A tyrosine lay on a strand of our target, the single-stranded DNA-binding protein from Clostridia, with a tryptophan, a leucine and a phenylalanine of the starting nanobody gathered around it. Every structure and effect here came from prediction, and binding was never measured.

The target's sequence was: MNKVNIIGNVTKDLELKTSESGGTPYVQFIVALNEYIYGTKEKKAIFLETVAFGRQAEVLAAHLVKGSKIAIEGKLSTGSYINKNGVKSYSTKIIVEDFTFVDSKRAIS

The nanobody, numbered sequentially along its chain, began as: DVQLVESGGGLVQPGGSLRLSCAASGRTISDYAMGWFRQAPGKEREFVVAITSDGSTVDAVSLEGRFTISRDNAKNTVYLQINSLRPEDTAVYYCASSSDNEPWLLFYPEFYDYWGQGTLVTVSS

Computed backbone of the complex, before any changes:
Amino acid sequence: MNKVNIIGNVTKDLELKTSESGGTPYVQFIVALNEYIYGTKEKKAIFLETVAFGRQAEVLAAHLVKGSKIAIEGKLSTGSYINKNGVKSYSTKIIVEDFTFVDSKRAIS
Amino acid sequence: DVQLVESGGGLVQPGGSLRLSCAASGRTISDYAMGWFRQAPGKEREFVVAITSDGSTVDAVSLEGRFTISRDNAKNTVYLQINSLRPEDTAVYYCASSSDNEPWLLFYPEFYDYWGQGTLVTVSS
């Protein structure tokens, strides 16, 4: 089973992009979560990279602005990347499968 | 027109190794991203590994580094080296080509414009 459920706030306005290979819409954005640190009044911010494709990407980009609260159901996608200089990095992203806008629509002005 | 032709599949024993080839025509592979996917019967097509036009590689962490992509630009051919073969590696393996070069996009089949017909790899159980 590979399922992720998160609720958090979008950190920036979304930029809808289109693939060069076939015009597939996609959006990558970060969802911020705050968890209280045990035994303190301080919160720890958690930033989760999130990706949506196709119709979902179009809907998300049209409705989400910086600070929007969203609930996401998805799955983890993990991979590694080795650049031409041999430097390796790892990536974990949440792939959106379903979502719900949590707050009432905020004014887009 | 673009054609991708995979070869090198067959029956292998567990723990063995296999090298697959993908001969390309109609595209110069050094100008594009190239990737390998696989599909076991009744399962979704799964990303294996890819190489961008600049030579950066992308792999699925779940495959534990057993799969290595390389290319020979002079032969316009991409290779998949499969090591430590397991019965669960049994699948049809597909070569694909993409006009997108952003590494994390290459995990997803939607970002590939051309596909080979596939070559079957069977690992005895």

That tyrosine was target Y26. The nanobody's CDR3 loop covered it and reached target S19 to S21, while CDR2 paired with the target strand from S80 to I82. Each variant mutated the nanobody and was compared with the baseline, the best design up to that point.

T57V changed a CDR2 threonine whose backbone hydrogen-bonded to that of target I82. Predicted binding stayed about the same, and so the baseline stood. Valine kept the bond, presumably because it involved no side-chain atoms.

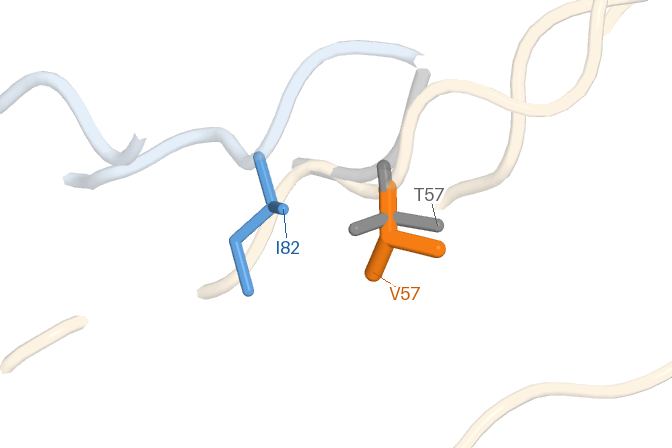
T57V beside target I82, with the old side chain gray, the new one orange and the target blue. In every panel, a dashed line is a polar contact in that particular model; the text follows the consensus of the predictions, so the two can differ.

Y108F removed the hydroxyl from a CDR3 ring that lay against target F53 and I95 and hydrogen-bonded to S77. The calculation favored it, and it became the baseline. Phenylalanine kept both hydrophobic contacts, while binder D100 and W104 gained hydrogen bonds to target S19 and Q28, respectively. A plain ring may have settled better into this nonpolar patch.

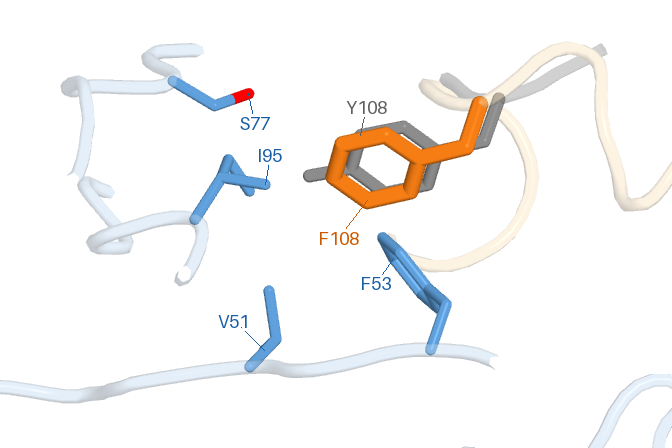
Y108F with target V51, F53, S77 and I95.

Y112D replaced a CDR3 tyrosine that only grazed target S21. It was predicted to weaken binding greatly, and no reliable pose emerged. So faint a contact could not explain that; perhaps the ring supported the loop's own shape.

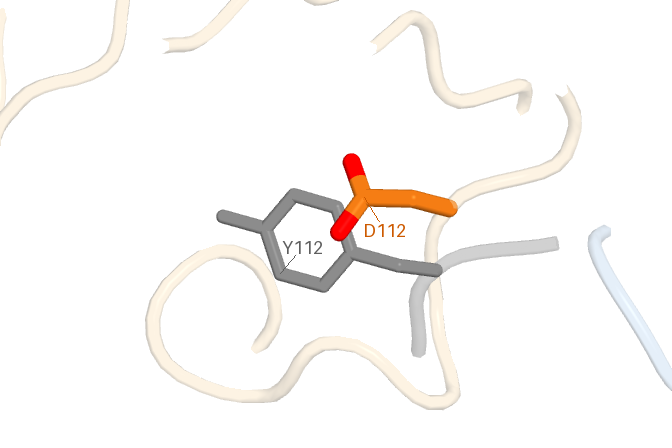
Y112D, with no target residue near enough to be drawn.

E110Y and F111K came together in CDR3. The glutamate had brushed target T24, while the phenylalanine rested on target S19, Y26 and F53 and bonded through its backbone to S21. The pair was strongly disfavored by the calculation, which could not place the nanobody with confidence. Putting a charge against two aromatic rings was a plausible cause, though neither mutation was tested alone.

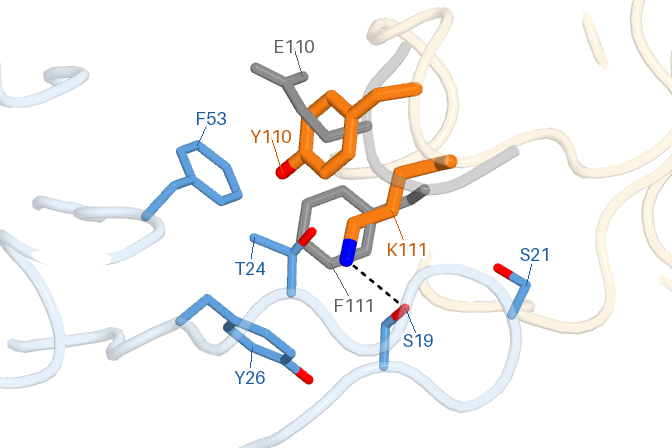
E110Y and F111K with target S19, S21, T24, Y26 and F53.

Also in CDR3, D100S and L105T altered an aspartate hydrogen-bonded to target S19, E20 and S21, and a leucine touching target Y26. This variant was predicted to weaken binding. Neither new residue held a lasting contact, and binder S98 and S99 lost their bonds to target S21. Either smaller side chain may have fallen short of its partners.

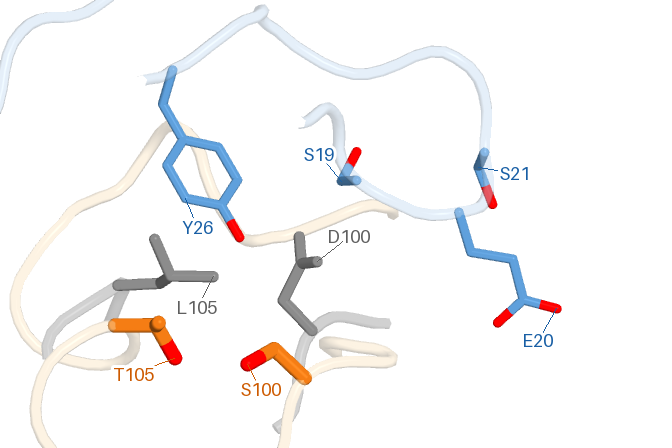
D100S and L105T with target S19, E20, S21 and Y26.

D100Y replaced the same aspartate, and D113Q changed a CDR3 residue leaning on target S21. The calculation showed no real preference, and neither was kept. Q113 let go of the target, but Y100 hydrogen-bonded to target T18 and the T24 backbone and touched S19, G23 and Y26. New contacts seemingly offset the lost ones.

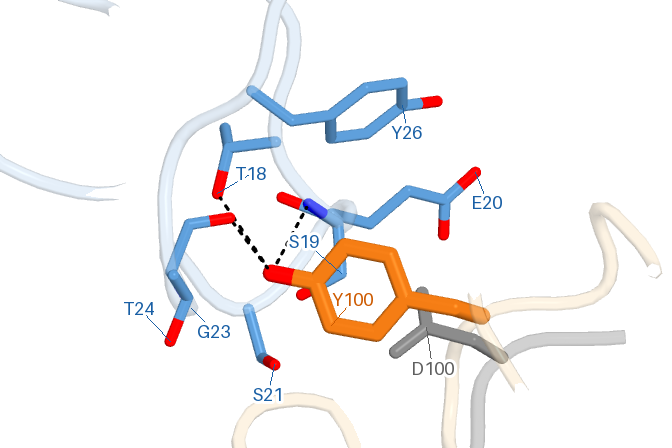
D100Y with target T18, S19, E20, S21, G23, T24 and Y26.

D100E lengthened the aspartate at target S19 to S21 by one carbon, keeping its charge. Binding was predicted to weaken sharply, with no trustworthy pose. The hydrogen-bond network probably could not accommodate an acid with a longer reach.

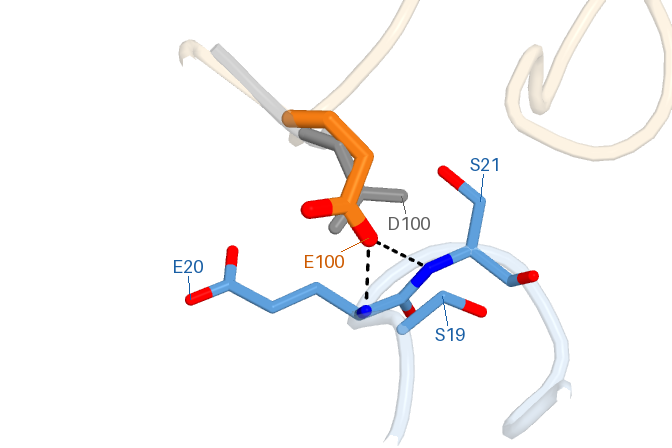
D100E with target S19, E20 and S21.

Back in CDR2, S56G removed a side chain that touched target N83 and hydrogen-bonded to the K84 backbone. This mutation was predicted to strengthen binding and joined Y108F in the baseline. Glycine merely skimmed target Y81 to K84, so contacts did not explain the gain. Its backbone freedom may have eased the neighboring strand pairing.

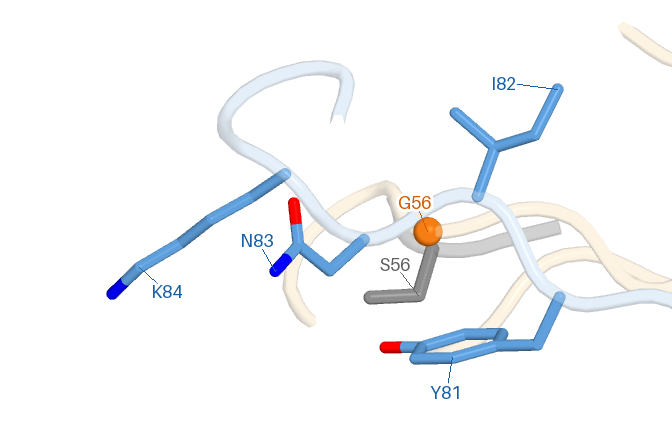
S56G with target Y81, I82, N83 and K84.

D113Y put a ring where a CDR3 aspartate had met target S21. The calculation disfavored it heavily. Tyrosine touched target S21 and G22, but binder S98, S99 and D100 each lost a hydrogen bond, suggesting that its bulk displaced the loop.

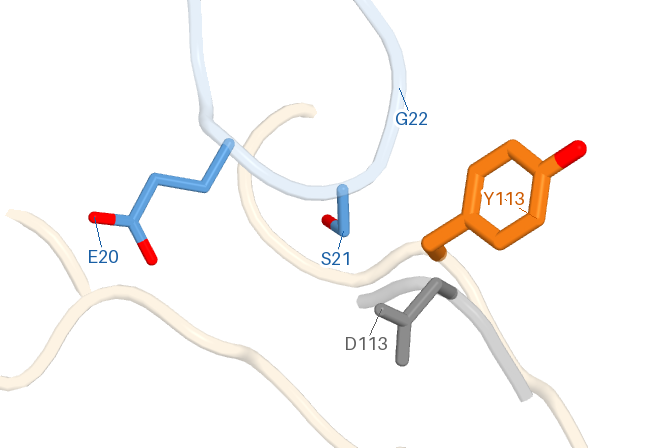
D113Y with target E20, S21 and G22.

P103A and L105V trimmed CDR3 residues that contacted target Y81 and Y26, respectively. Together they were disfavored by the calculation. Alanine still reached Y81, whereas valine lost Y26, as threonine had. Leucine's length may therefore have mattered, although losing proline's rigidity could also have contributed.

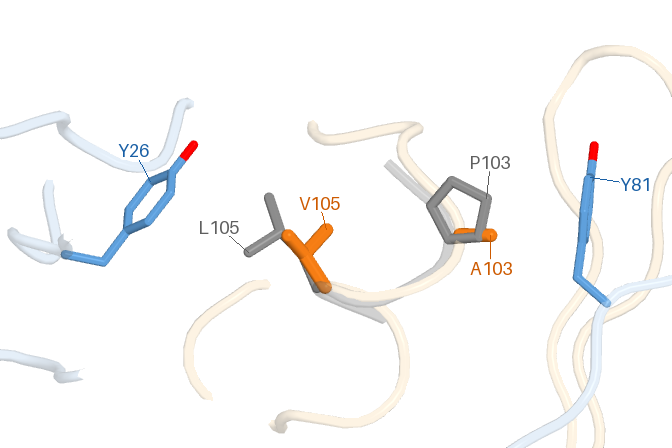
P103A and L105V with target Y26 and Y81.

L105R and F111E placed charges at two positions that covered target Y26, with the phenylalanine also contacting target S19, T24 and F53. The prediction was for much weaker binding, and the pose was uncertain. Most likely this aromatic surface offered too little to repay stripping water from charged groups, though the two effects could not be separated.

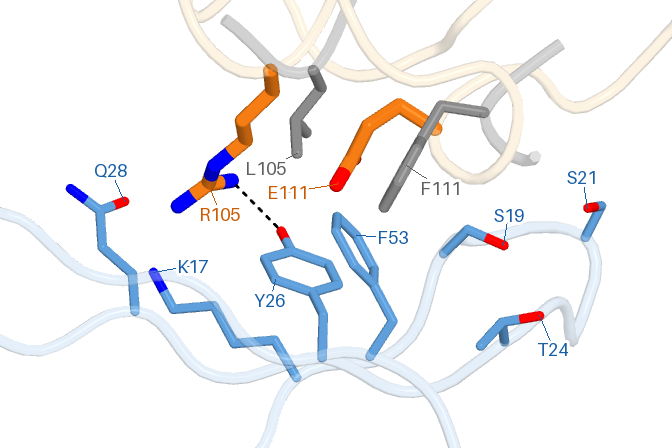
L105R and F111E with target residues including S19, T24, Y26 and F53.

D59L changed a CDR2 residue paired backbone to backbone with target S80, and D100V changed the aspartate bonded to target S19 to S21. The combination was strongly disfavored by the calculation. Leucine preserved the pairing, but valine kept only a contact with S19, and binder W104 left target Y26. The lost hydrogen bonds made D100V the likelier cause, without clearing D59L.

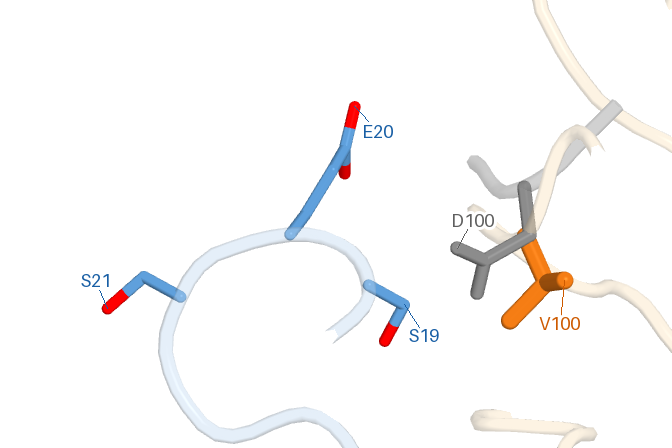
D100V with target S19, E20 and S21.

F107D exchanged a CDR3 ring lying over target G79 for an acid. It was predicted to weaken binding by a wide margin. The aspartate gained a hydrogen bond to target S77 and a salt bridge to K93, yet binder S98, S99 and D100 lost bonds to target S19 and S21. Those local gains apparently came at the cost of the whole loop's seating.

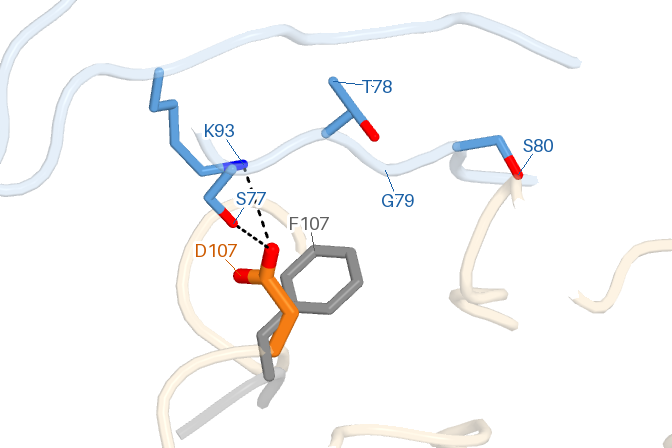
F107D with target S77, T78, G79, S80 and K93.

P103I and Y112S replaced the proline against target Y81 and the tyrosine at the edge of target S21. The calculation disfavored them severely and gave no dependable pose. Both original residues may have shaped CDR3, which would fit the earlier result with Y112D.

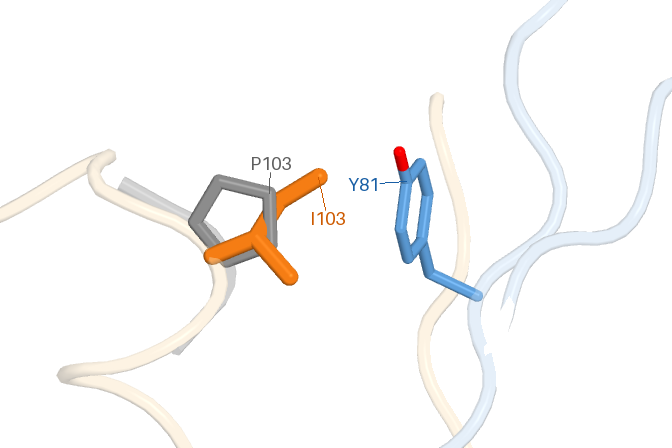
P103I beside target Y81.

F107G took away the side chain over target G79 altogether. A large weakening of binding was predicted. Glycine made no stable contact, and binder S98 and S99 again lost their bonds to target S21. That pointed to the missing ring as the problem shared with F107D.

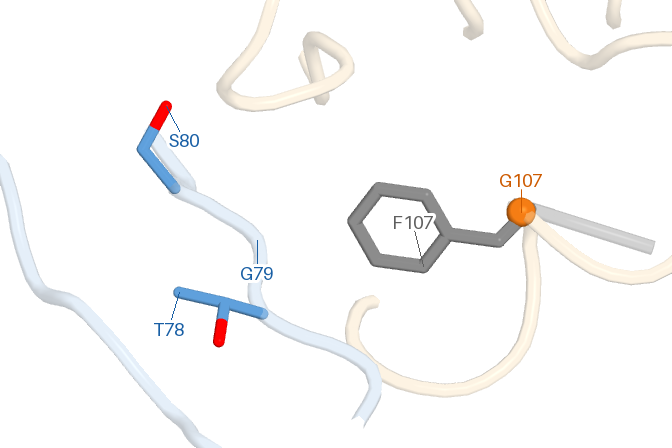
F107G with target T78, G79 and S80.

T52R enlarged a CDR2 threonine that lightly touched target Y81. This variant was strongly disfavored by the calculation. Arginine only brushed target Y81 to N83, while binder D54 lost target K84 and binder D100 lost its bond to target S19. Possibly the long, charged chain disturbed the fit without finding a partner.

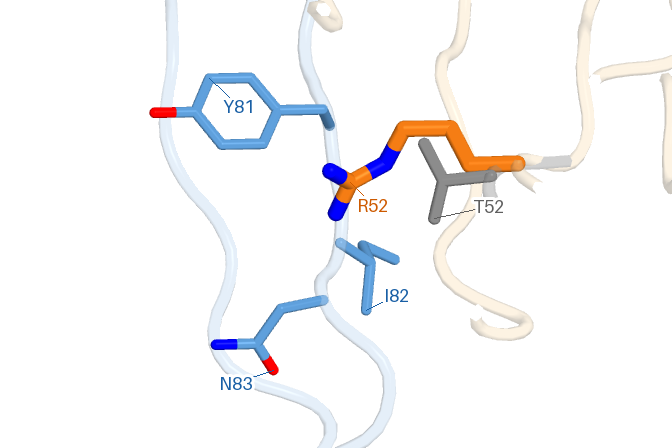
T52R with target Y81, I82 and N83.

V58A shortened a CDR2 valine against target Y81, and F107Y added a hydroxyl to the ring over target G79. The pair was predicted to strengthen binding, and both entered the baseline. Y107 stayed on G79 and hydrogen-bonded to the target S80 backbone. A58 made little contact, but binder T52 now packed against and hydrogen-bonded to target Y81, and binder D59 gained a bond to target S80. The hydroxyl, the extra room around Y81, or both could have helped.

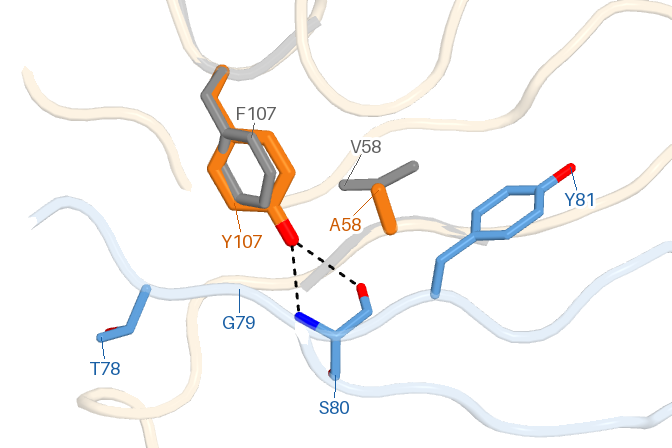
V58A and F107Y with target T78, G79, S80 and Y81.

The best design thus carried S56G, V58A, F107Y and Y108F. The calculation favored it greatly over the start, with moderate confidence in its interface.

Its sequence was: DVQLVESGGGLVQPGGSLRLSCAASGRTISDYAMGWFRQAPGKEREFVVAITSDGGTADAVSLEGRFTISRDNAKNTVYLQINSLRPEDTAVYYCASSSDNEPWLLYFPEFYDYWGQGTLVTVSS

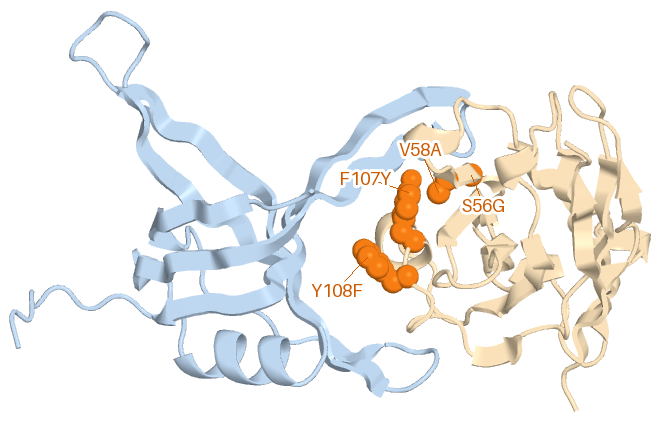
The final complex, with the target pale blue, the nanobody pale orange and the changed side chains as orange spheres.

So what did this target want from a binder? The predictions favored hydrophobic cover for target Y26, F53 and I95, supplied by binder L105, F108, F111 and the never-mutated W104. They favored a ring at binder position 107 over target G79, where tyrosine could also bond to the backbone. At target S19 to S21, they favored the hydrogen bonds of binder S98, S99 and D100; only tyrosine, accompanied by D113Q, matched that aspartate. In CDR2, they favored backbone pairing through positions 57 and 59, with glycine at 56 and compact residues at 52 and perhaps 58.

The changes to avoid, by these predictions, were charges in place of the hydrophobic side chains, a longer acid at 100, arginine at 52, tyrosine at 113, and the loss of Y112, even though it hardly met the target.